The target is chorismate mutase from bacteria, an enzyme on the route to phenylalanine and tyrosine; the sequence shown may be one domain of it. The binder is a nanobody of 112 residues. Everything reported here, structures and changes in binding alike, is computed, and none of it has been measured.

Target sequence: MADDKIEELRREIDEINDILLSLIADRQEISVAIGAIKVSRGLELYSEEREAELLEKFREDALERDLDPEYVEELMRVVLEHSRAAQRRIVGGGS
Starting binder sequence: EVQLVESGGGLVQAGGSLRLSCVASGITISGKLMAWYRQPPGNERDWVATIFRDETFYADSVKGRFTVSRDNAKNTLYLQMNSLEPEDTATYYCWDYRRDIWGQGTLVTVSS

Predicted structure:
């Protein structure tokens, strides 16, 4: 009985994790496409102002969902860091 | 097994044209972010062009001369290269972002 409930909830978490990973992959691909646009237009890949705006919005969105805004900000800093790394691959030529 | 196989390289005189092909197997390339890079002899690999969904983007050095396109039915990415210059001499690679997979490359030599 209790073990069945735990396994049921774990399967629900597995489904959420699959969706989460899919969304991360899609976000990264869109970020690389944005990087290609910026490079083709001679624009800078990194904008401190843009990232600060995103992080503030994430904190606000976290509060609306009853999530700790510091936790969400920490998570999104990692996401943004890896998005920048993915964009830099356009200019680095995969080297 | 995911593979990208480039073809269509060769020797061409300045002002000439070539069309490179990149045949994908093991993945469907429709809508995916894919790119062409090139590595001139003795130099680093340089970005040439990117396609994502129906959008295409080009390095300044090839704008107006090169066109990337995709044939979803043949699962093939193309690079049409016109008005070739000796500076376009390089091994050309196609790249799939999601799998981080490169083809073996195809050599293009442009003689003056």
């Amino acid at each position: 009985m209790a073990d069945d409930k735990i396994e049921e909830l774990r399967r629900e978490i597995d489904e959420i994790n699959d969706i989460l990973l899919s969304l991360i992959a899609d976000r990264q691909e869109i970020s690389v496409a944005i990087g290609a646009i910026k490079v083709s237009r001679g624009l800078e890949l990194y904008s401190e102002e843009r990232e600060a705006e995103l992080l503030e919005k994430f904190r606000e969105d976290a509060l609306e969902r009853d999530l700790d805004p510091e936790y969400v900000e920490e998570l999104m800093r990692v996401v943004l860091e890896h998005s920048r790394a993915a964009q830099r691959r356009i200019v680095g030529g995969g080297s | 097994e995911v593979q990208l196989v480039e073809s269509g390289g060769g020797l061409v005189q300045a002002g000439g044209s070539l069309r490179l092909s990149c045949v994908a197997s093991g993945i469907t390339i429709s809508g995916k972010l894919m790119a062409w890079y090139r590595q001139p002899p003795g130099n680093e690999r340089d970005w040439v062009a990117t396609i994502f969904r129906d959008e295409t983007f080009y390095a300044d050095s090839v704008k107006g001369r090169f066109t990337v396109s995709r044939d979803n039915a043949k699962n093939t990415l193309y690079l049409q290269m016109n008005s070739l210059e000796p500076e376009d001499t390089a091994t050309y690679y196609c790249w799939d972002y999601r799998r981080d997979i490169w083809g073996q490359g195809t050599l293009v030599t442009v003689s003056s």

Residues are numbered sequentially along each chain, so the binder's numbers may differ from standard antibody schemes.

The site on the target is mostly helix. One stretch runs from A25 to S40 and mixes acids (D26, E29) with greasy residues (I30, V32, A33, A36, I37, V39). Beside it lie R89 and I90, then the loop residue G93. In the starting model, the binder's L33 (CDR1) packs on the target's E29, V32 and A33, while its backbone hydrogen-bonds to E29. From CDR2, T50, F52 and F57 cover the helix between E29 and I37. From CDR3, Y97 packs on Q28, E29 and V32, R98 forms salt bridges with D26 and E29, and D100 pairs with R89. Framework residues Y37, R45, W47 and K63 complete the contact. Each candidate below alters the best design so far, which at first is this starting binder.

Q: Does F57→Y, in CDR2, do anything to binding at all?

A: Yes, it is predicted to strengthen it. F57 packs on the target's A36 and I37; Y57 keeps I37 but loses steady contact with A36. The contact list therefore doesn't explain the gain. The added hydroxyl may suit a partly polar setting. Y57 is carried forward.

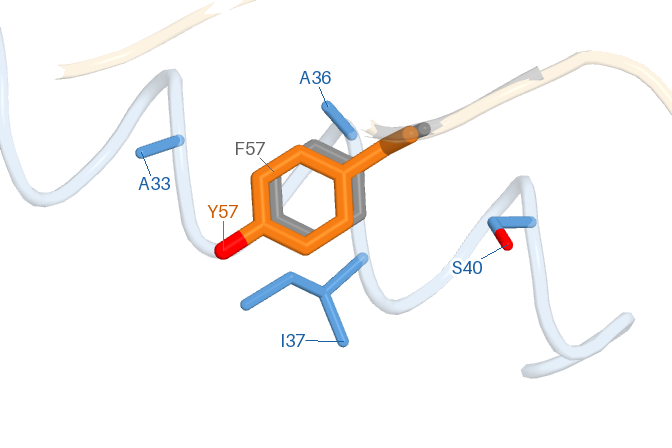
F57→Y in close-up, with the old side chain gray, the new one orange and the target's A33, A36, I37 and S40 blue. Only one of the repeated predictions is pictured each time, with dashes for its possible hydrogen bonds; the description keeps to bonds found in a majority of the models.

Q: If you can, please tell me: with the T56→A + Y97→Q variant, does the binder become less sticky toward the target?

A: No, it is predicted to become stickier. T56, in CDR2, has no steady target contact before or after. In CDR3, Y97 packs on the target's Q28, E29, V32 and A86, while the smaller Q97 keeps only E29 and V32. Elsewhere, the binder's K32 gains a salt bridge with E29 and W47 reaches A36, but R98 loses its salt bridge with D26 and its packing on A25 and E29. A less bulky side chain at 97 may let neighbors resettle, though the pair can't be separated. Both substitutions are carried forward.

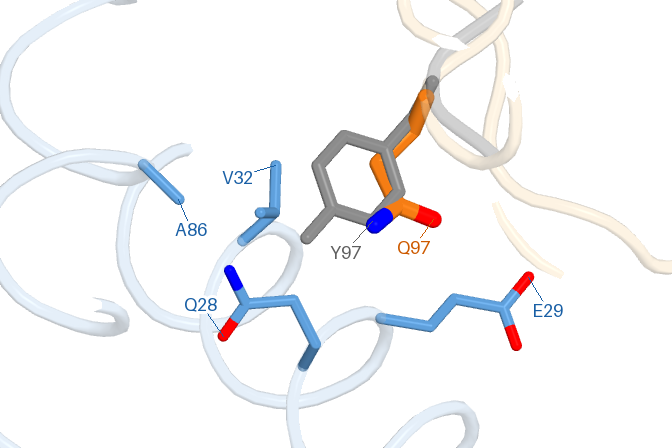
Y97→Q in close-up, with the target's Q28, E29, V32 and A86.

Q: Tell me whether R53→V + D100→E leaves the binder binding the target better or worse than the best design so far.

A: Worse, by prediction. In CDR2, R53 only grazes the target's I30, and V53 has no steady contact. In CDR3, E100 keeps the salt bridge D100 makes with R89, as expected of another acid. The visible losses lie elsewhere: F52 no longer packs on I30, and Y58 and K63 lose hydrogen bonds to S40. Losing the arginine's charge may contribute, but the two substitutions aren't separated. The best design so far stays as it was.

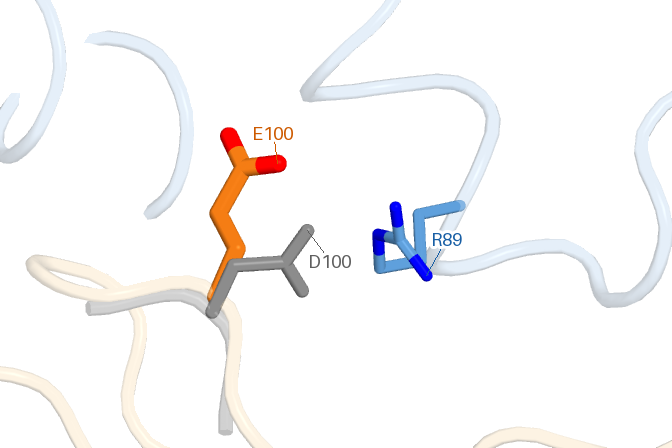
D100→E in close-up, with the target's R89.

Q: In a hypothetical where the best design so far acquires L33→H + F52→H, which direction would binding move?

A: Downward, most likely, and by a large predicted margin. L33 in CDR1 packs on the target's E29, V32 and A33, and F52 in CDR2 on E29, I30 and A33. With histidine at both positions the model settles on no trustworthy placement, so no new contacts can be read. Putting two polar rings against a largely greasy patch is a plausible cause. Neither substitution is kept.

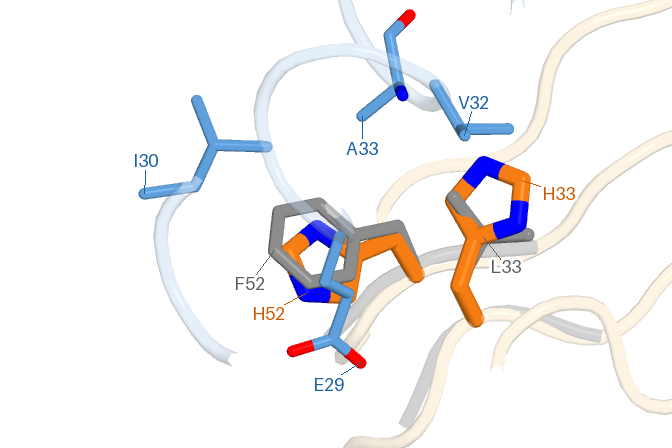
L33→H + F52→H in close-up, the variant laid onto the earlier design's pose, with the target's E29, I30, V32 and A33.

Q: Is binding to the target diminished in the Y57→I + W95→F variant?

A: Yes, greatly diminished, according to the prediction. Y57 packs on the target's I37, and W95, in CDR3, on V32. The variant has no reliably modelled pose, so what replaces those contacts is unknown. Both new side chains are greasy but smaller, and isoleucine also lacks tyrosine's ring and hydroxyl; either change could matter. The best design so far keeps Y57 and W95.

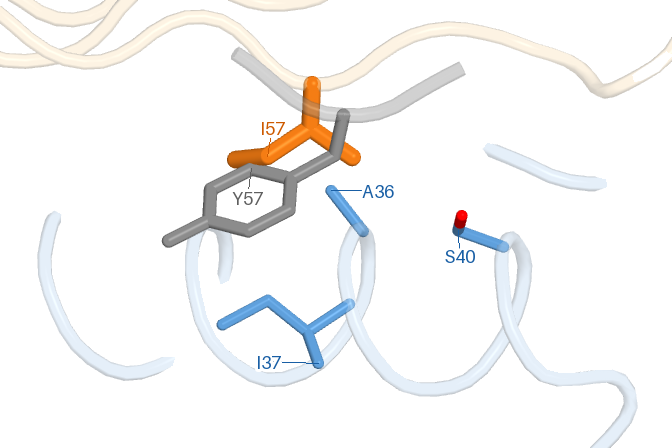
Y57→I in close-up, with the target's A36, I37 and S40.

Q: Does Q97→Y, which restores the starting residue in CDR3, do anything to binding at all?

A: Not really; it is predicted to be neutral. Tyrosine packs on the target's E29 and V32, just as glutamine does. Around it, R98 regains its packing on A25 and E29 and its salt bridge with D26, while K32 loses its salt bridge with E29. These gains and losses may roughly cancel. The best design so far retains Q97.

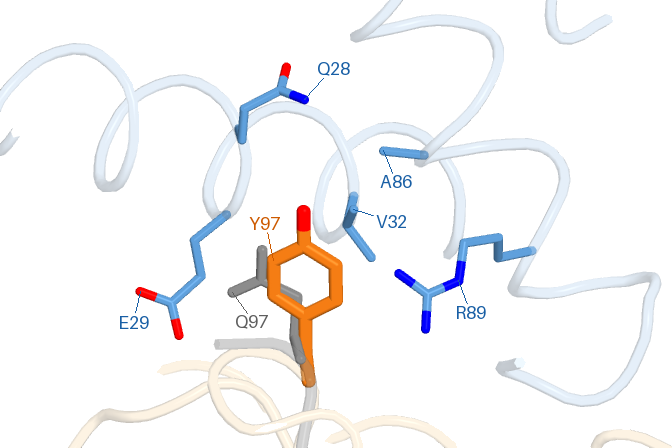
Q97→Y in close-up, with the target's Q28, E29, V32, A86 and R89.

Q: If you can, please tell me: with the K32→N + F52→N variant, does the binder become less sticky toward the target?

A: Yes, far less sticky in the prediction. K32, in CDR1, holds a salt bridge with the target's E29, and F52 packs on E29, I30 and A33. Asparagine is uncharged at 32 and small and polar at 52, so it can supply neither the charge nor the aromatic surface. That fits the drop, but the modelled pose is too uncertain to show new contacts or apportion blame. Neither substitution is adopted.

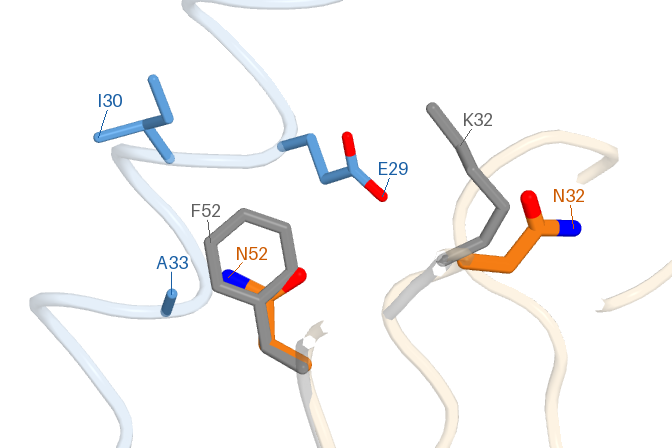
K32→N + F52→N in close-up, the variant laid onto the earlier design's pose, with the target's E29, I30 and A33.

Q: Tell me whether T50→I + Y57→L, both in CDR2, leaves the binder binding the target better or worse than the best design so far.

A: Much worse, as modelled. Yet local packing survives: I50 still meets the target's A36, as T50 does, and L57 touches both A36 and I37 where Y57 touches only I37. W102 also gains contact with G93. Against that, W47 loses A36, and Y58 and K63 lose hydrogen bonds to S40. Both substitutions remove a hydroxyl, so lost polarity may be part of the cost. The best design so far is unchanged.

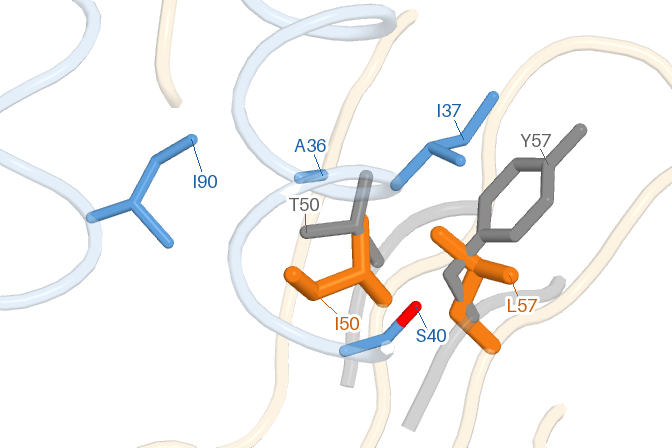
T50→I + Y57→L in close-up, with the target's A36, I37, S40 and I90.

Q: In a hypothetical where the best design so far acquires L33→I + Y57→L, which direction would binding move?

A: Downward, most likely, with a large predicted loss. L33 packs on the target's E29, V32 and A33, and Y57 on I37. No dependable pose emerges for the variant, so its own contacts stay unknown. Isoleucine is as greasy as leucine but branches differently, so shape may matter at 33; the leucine at 57 could equally contribute. L33 and Y57 both remain.

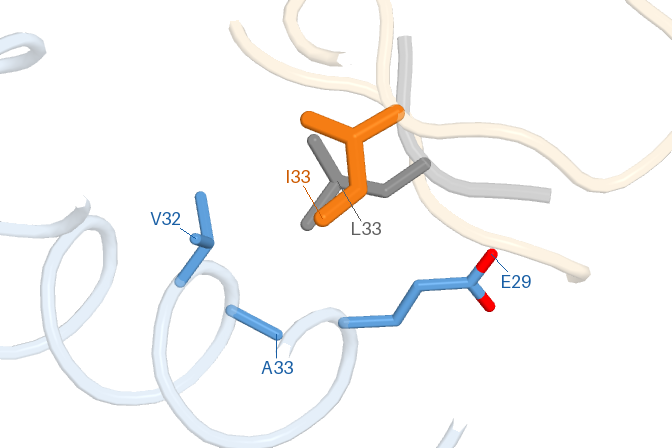
L33→I in close-up, with the target's E29, V32 and A33.

Q: Is binding to the target diminished in the K32→R + R53→F variant?

A: Yes, diminished, the prediction says. R32 keeps the positive charge but makes only glancing contact with the target's E29, where K32 forms a salt bridge. F53 has no steady contact in place of R53's slight touch on I30. R98 regains A25 and D26, and W95 gains R89, but W47 loses A36 and S40, and Y58 loses its backbone hydrogen bond to S40. The lost K32 salt bridge may contribute, as may the charge removed at 53. The best design so far keeps K32 and R53.

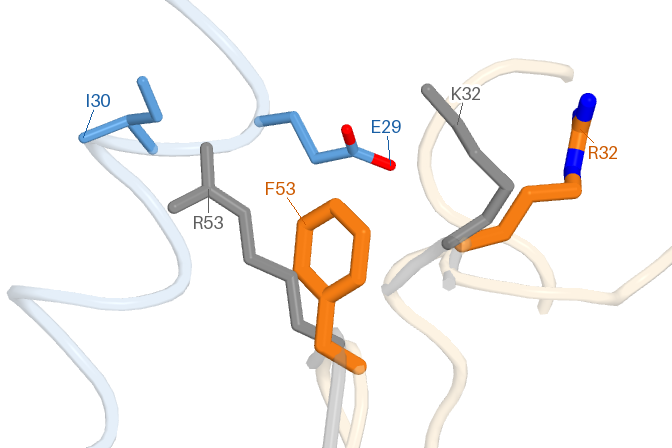
K32→R + R53→F in close-up, with the target's E29 and I30.

Q: Does R53→W + Y57→M, again in CDR2, do anything to binding at all?

A: Yes, it is predicted to weaken it severely. R53 has little contact to lose, just a brush against the target's I30, while Y57 packs on I37. The variant's pose can't be modelled with confidence, so neither new side chain can be placed. Arginine's charge and tyrosine's hydroxyl both disappear, and either may matter. Nothing is carried forward.

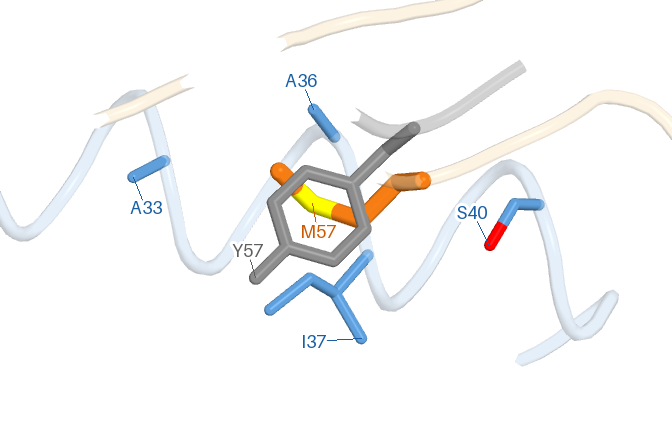
Y57→M in close-up, with the target's A33, A36, I37 and S40.

Q: If you can, please tell me: with the M34→L + D100→Q variant, does the binder become less sticky toward the target?

A: No, it is expected to become stickier. M34, in CDR1, has no steady target contact, and neither does L34. Q100 barely meets the target's R89, giving up D100's salt bridge, and K32 loses its own with E29. In return, R45 hydrogen-bonds to the backbone of G93, Y37 packs on G94, and R98 packs on A25. These new contacts may outweigh the lost charge pairs, though neither substitution can be credited alone. Both are carried forward.

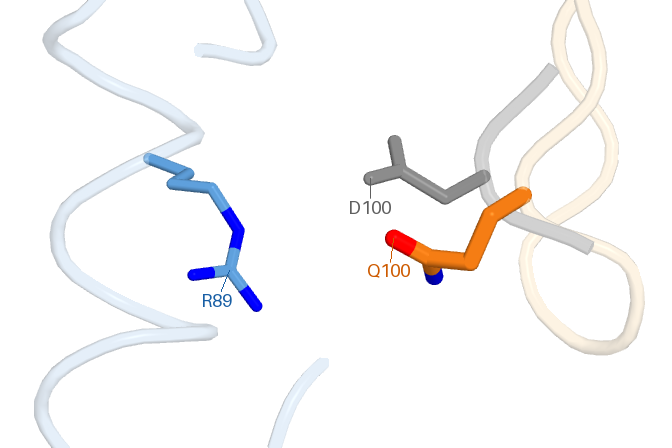
D100→Q in close-up, with the target's R89.

Q: Tell me whether Y57→F + Q97→Y leaves the binder binding the target better or worse than the best design so far.

A: Far worse, in the computed comparison. The direct contacts hardly suggest it: F57 packs on the target's A36 and I37 just as Y57 does, and Y97 adds Q28 to E29 and V32. R98 also gains packing on E29. The one listed loss is R45's hydrogen bond to the backbone of G93. Removing the hydroxyl at 57 may hurt, since Q97→Y alone is predicted neutral in the earlier background, but that doesn't settle the matter here. Y57 and Q97 stay.

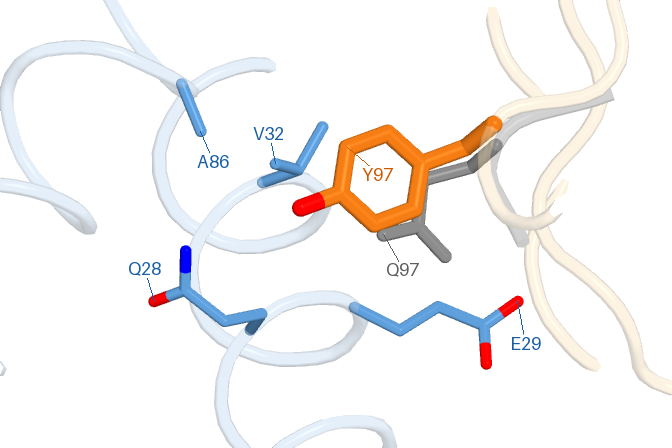
Q97→Y in close-up, with the target's Q28, E29, V32 and A86.

Q: In a hypothetical where the best design so far acquires F52→Y + R53→G, which direction would binding move?

A: Downward, most likely, by the model's estimate. Y52 still packs on the target's E29 and A33 but loses I30, and G53 drops R53's faint contact with I30. R45 loses both its packing on G93 and its hydrogen bond to that residue's backbone, and W47 lets go of S40. A hydroxyl on the ring at 52 may sit poorly near greasy I30, but the loss of R53 is mixed in. The best design so far keeps F52 and R53.

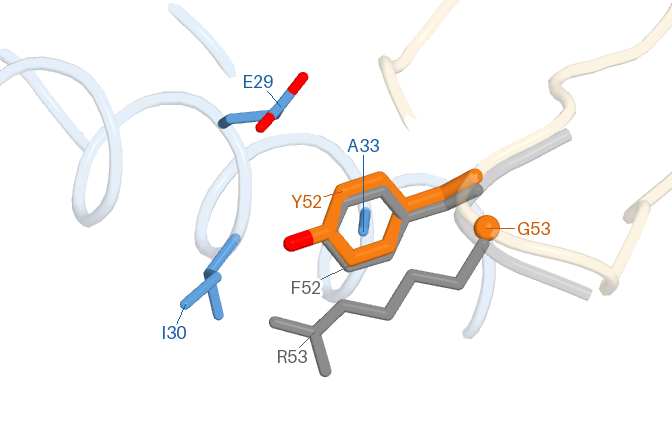
F52→Y + R53→G in close-up, with the target's E29, I30 and A33.

Q: Is binding to the target diminished in the L33→F + R98→P variant?

A: Yes, and the predicted loss is large. L33 packs on the target's E29, V32 and A33; R98 packs on A25 and forms salt bridges with D26 and E29. Proline has no charge with which to replace those bridges, and phenylalanine is bulkier than leucine. Either change is a reasonable suspect, but the model offers no pose firm enough to divide the effect. Both original residues are retained.

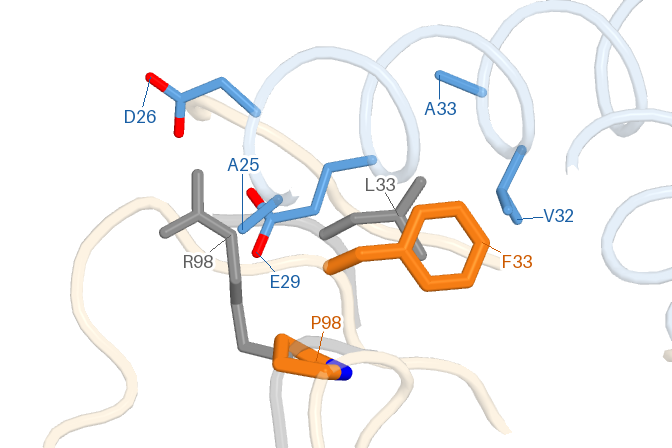
L33→F + R98→P in close-up, with the target's A25, D26, E29, V32 and A33.

Q: Does L33→I, now on its own, do anything to binding at all?

A: Yes, it is predicted to weaken it strongly. Here the drop belongs to a single substitution. L33's side chain packs on the target's E29, V32 and A33, and its backbone hydrogen-bonds to E29; the variant yields no pose secure enough to show what survives. Since isoleucine matches leucine in size and greasiness, the likely issue is its different branching. L33 remains in the best design so far.

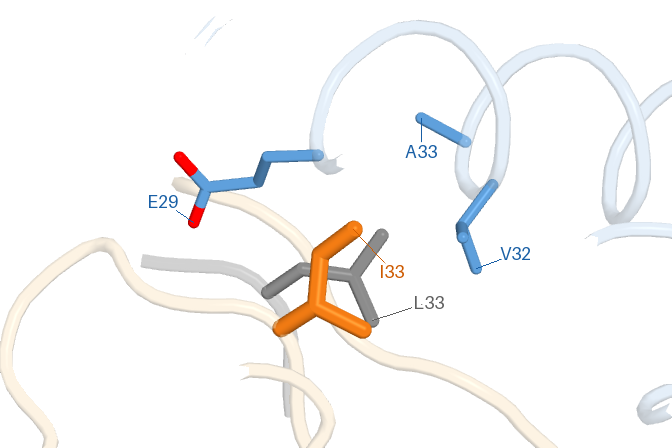
L33→I in close-up, with the target's E29, V32 and A33.

Q: If you can, please tell me: with the R98→G variant, does the binder become less sticky toward the target?

A: Yes, far less sticky, the prediction indicates. R98 packs on the target's A25 and forms salt bridges with D26 and E29, whereas G98 has no steady contact. K32 recovers a salt bridge with E29, but R45 loses its hydrogen bond to the backbone of G93. Glycine has no side chain to offer the two acids, which plausibly accounts for much of the loss. R98 stays.

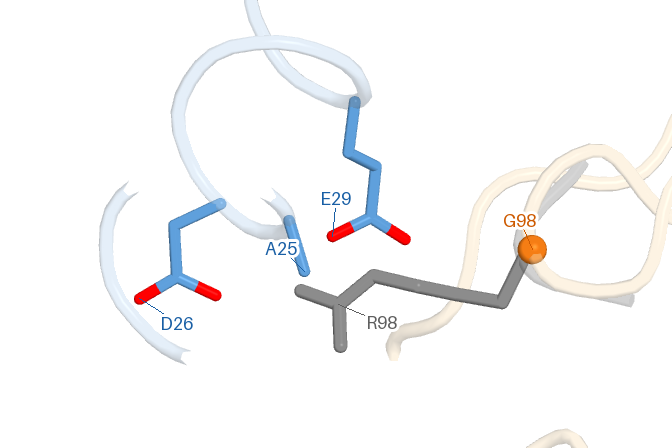
R98→G in close-up, with the target's A25, D26 and E29.

Q: Tell me whether R53→V, tested alone, leaves the binder binding the target better or worse than the best design so far.

A: Far worse, as predicted. R53 merely brushes the target's I30, and V53 makes no steady contact, so little is lost directly. R45 also loses its hydrogen bond to the backbone of G93. These contacts don't fully explain so large a drop; the missing positive charge is one possible reason. R53 is retained.

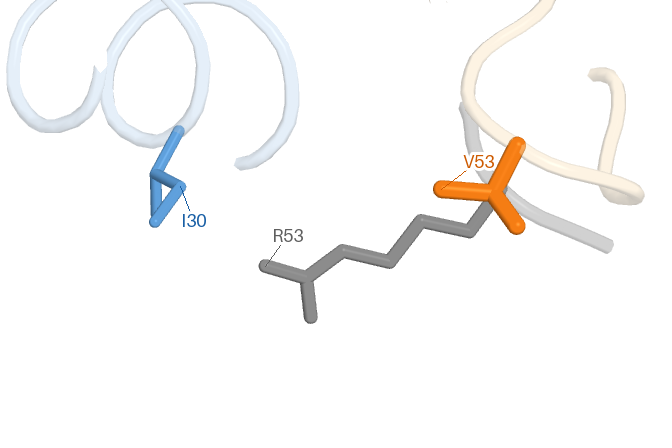
R53→V in close-up, with the target's I30.

Q: In a hypothetical where the best design so far acquires T28→N + K32→G, both in CDR1, which direction would binding move?

A: Downward, most likely, in the modelled comparison. Neither T28 nor N28 has a steady target contact, and G32 grazes the target's E29 much as K32 does. The listed change is again R45's lost hydrogen bond to the backbone of G93. Removing a positive charge near E29 may contribute, though the pair leaves that open. Neither substitution is adopted.

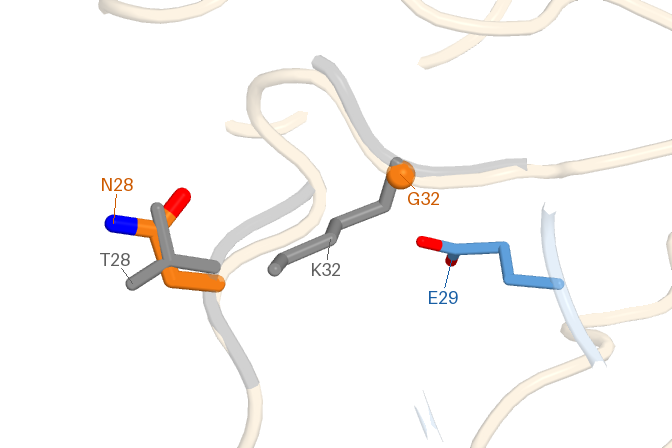
T28→N + K32→G in close-up, with the target's E29.

The overall best is therefore the starting binder with F57→Y + T56→A + Y97→Q + M34→L + D100→Q, and it is predicted to bind far better than the start.

Final binder sequence: EVQLVESGGGLVQAGGSLRLSCVASGITISGKLLAWYRQPPGNERDWVATIFRDEAYYADSVKGRFTVSRDNAKNTLYLQMNSLEPEDTATYYCWDQRRQIWGQGTLVTVSS

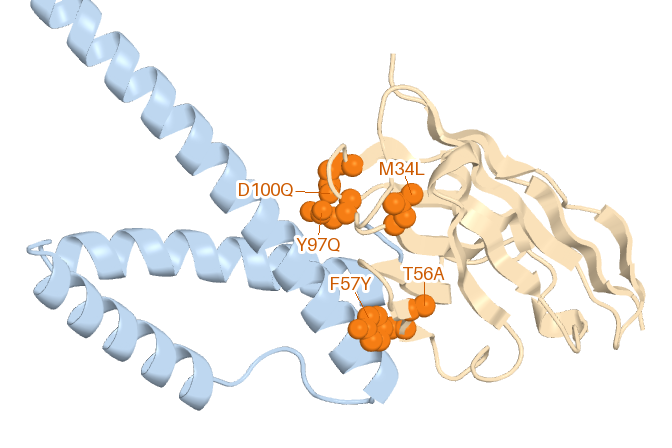
The whole final complex, target pale blue and binder pale orange, with the side chains that differ from the start as orange spheres.

What does this target want from a binder? The predictions favor a greasy center flanked by positive charge. At 33, they favor leucine to pack on the target's E29, V32 and A33; even isoleucine alone is costly. At 52, phenylalanine suits E29, I30 and A33, and the polar replacements all fare worse, though always with a partner substitution. At 57, tyrosine is favored over phenylalanine in the starting background, and every later replacement lacking its hydroxyl appears in a losing pair.

At 98, arginine answers the acids D26 and E29, and glycine alone is strongly disfavored. Arginine at 53 is also worth keeping, though its slight contact doesn't explain why. Lysine at 32 is the cautious choice near E29, but its salt bridge isn't essential, since the final design does without it.

Position 97 looks tolerant: glutamine and tyrosine come out about equal in the one direct comparison. At 100, the salt bridge to R89 seems dispensable, because glutamine arrives with a predicted gain, although M34→L arrives with it. Around this core, Y37, R45, W47, Y58, K63 and W102 contact the target's A36, V39, S40, I90, G93 and G94; none of these six was substituted, so their individual worth is untested. Above all, the predictions advise against reshaping L33, removing the charge of R98 or R53, or judging a substitution by its own contacts alone.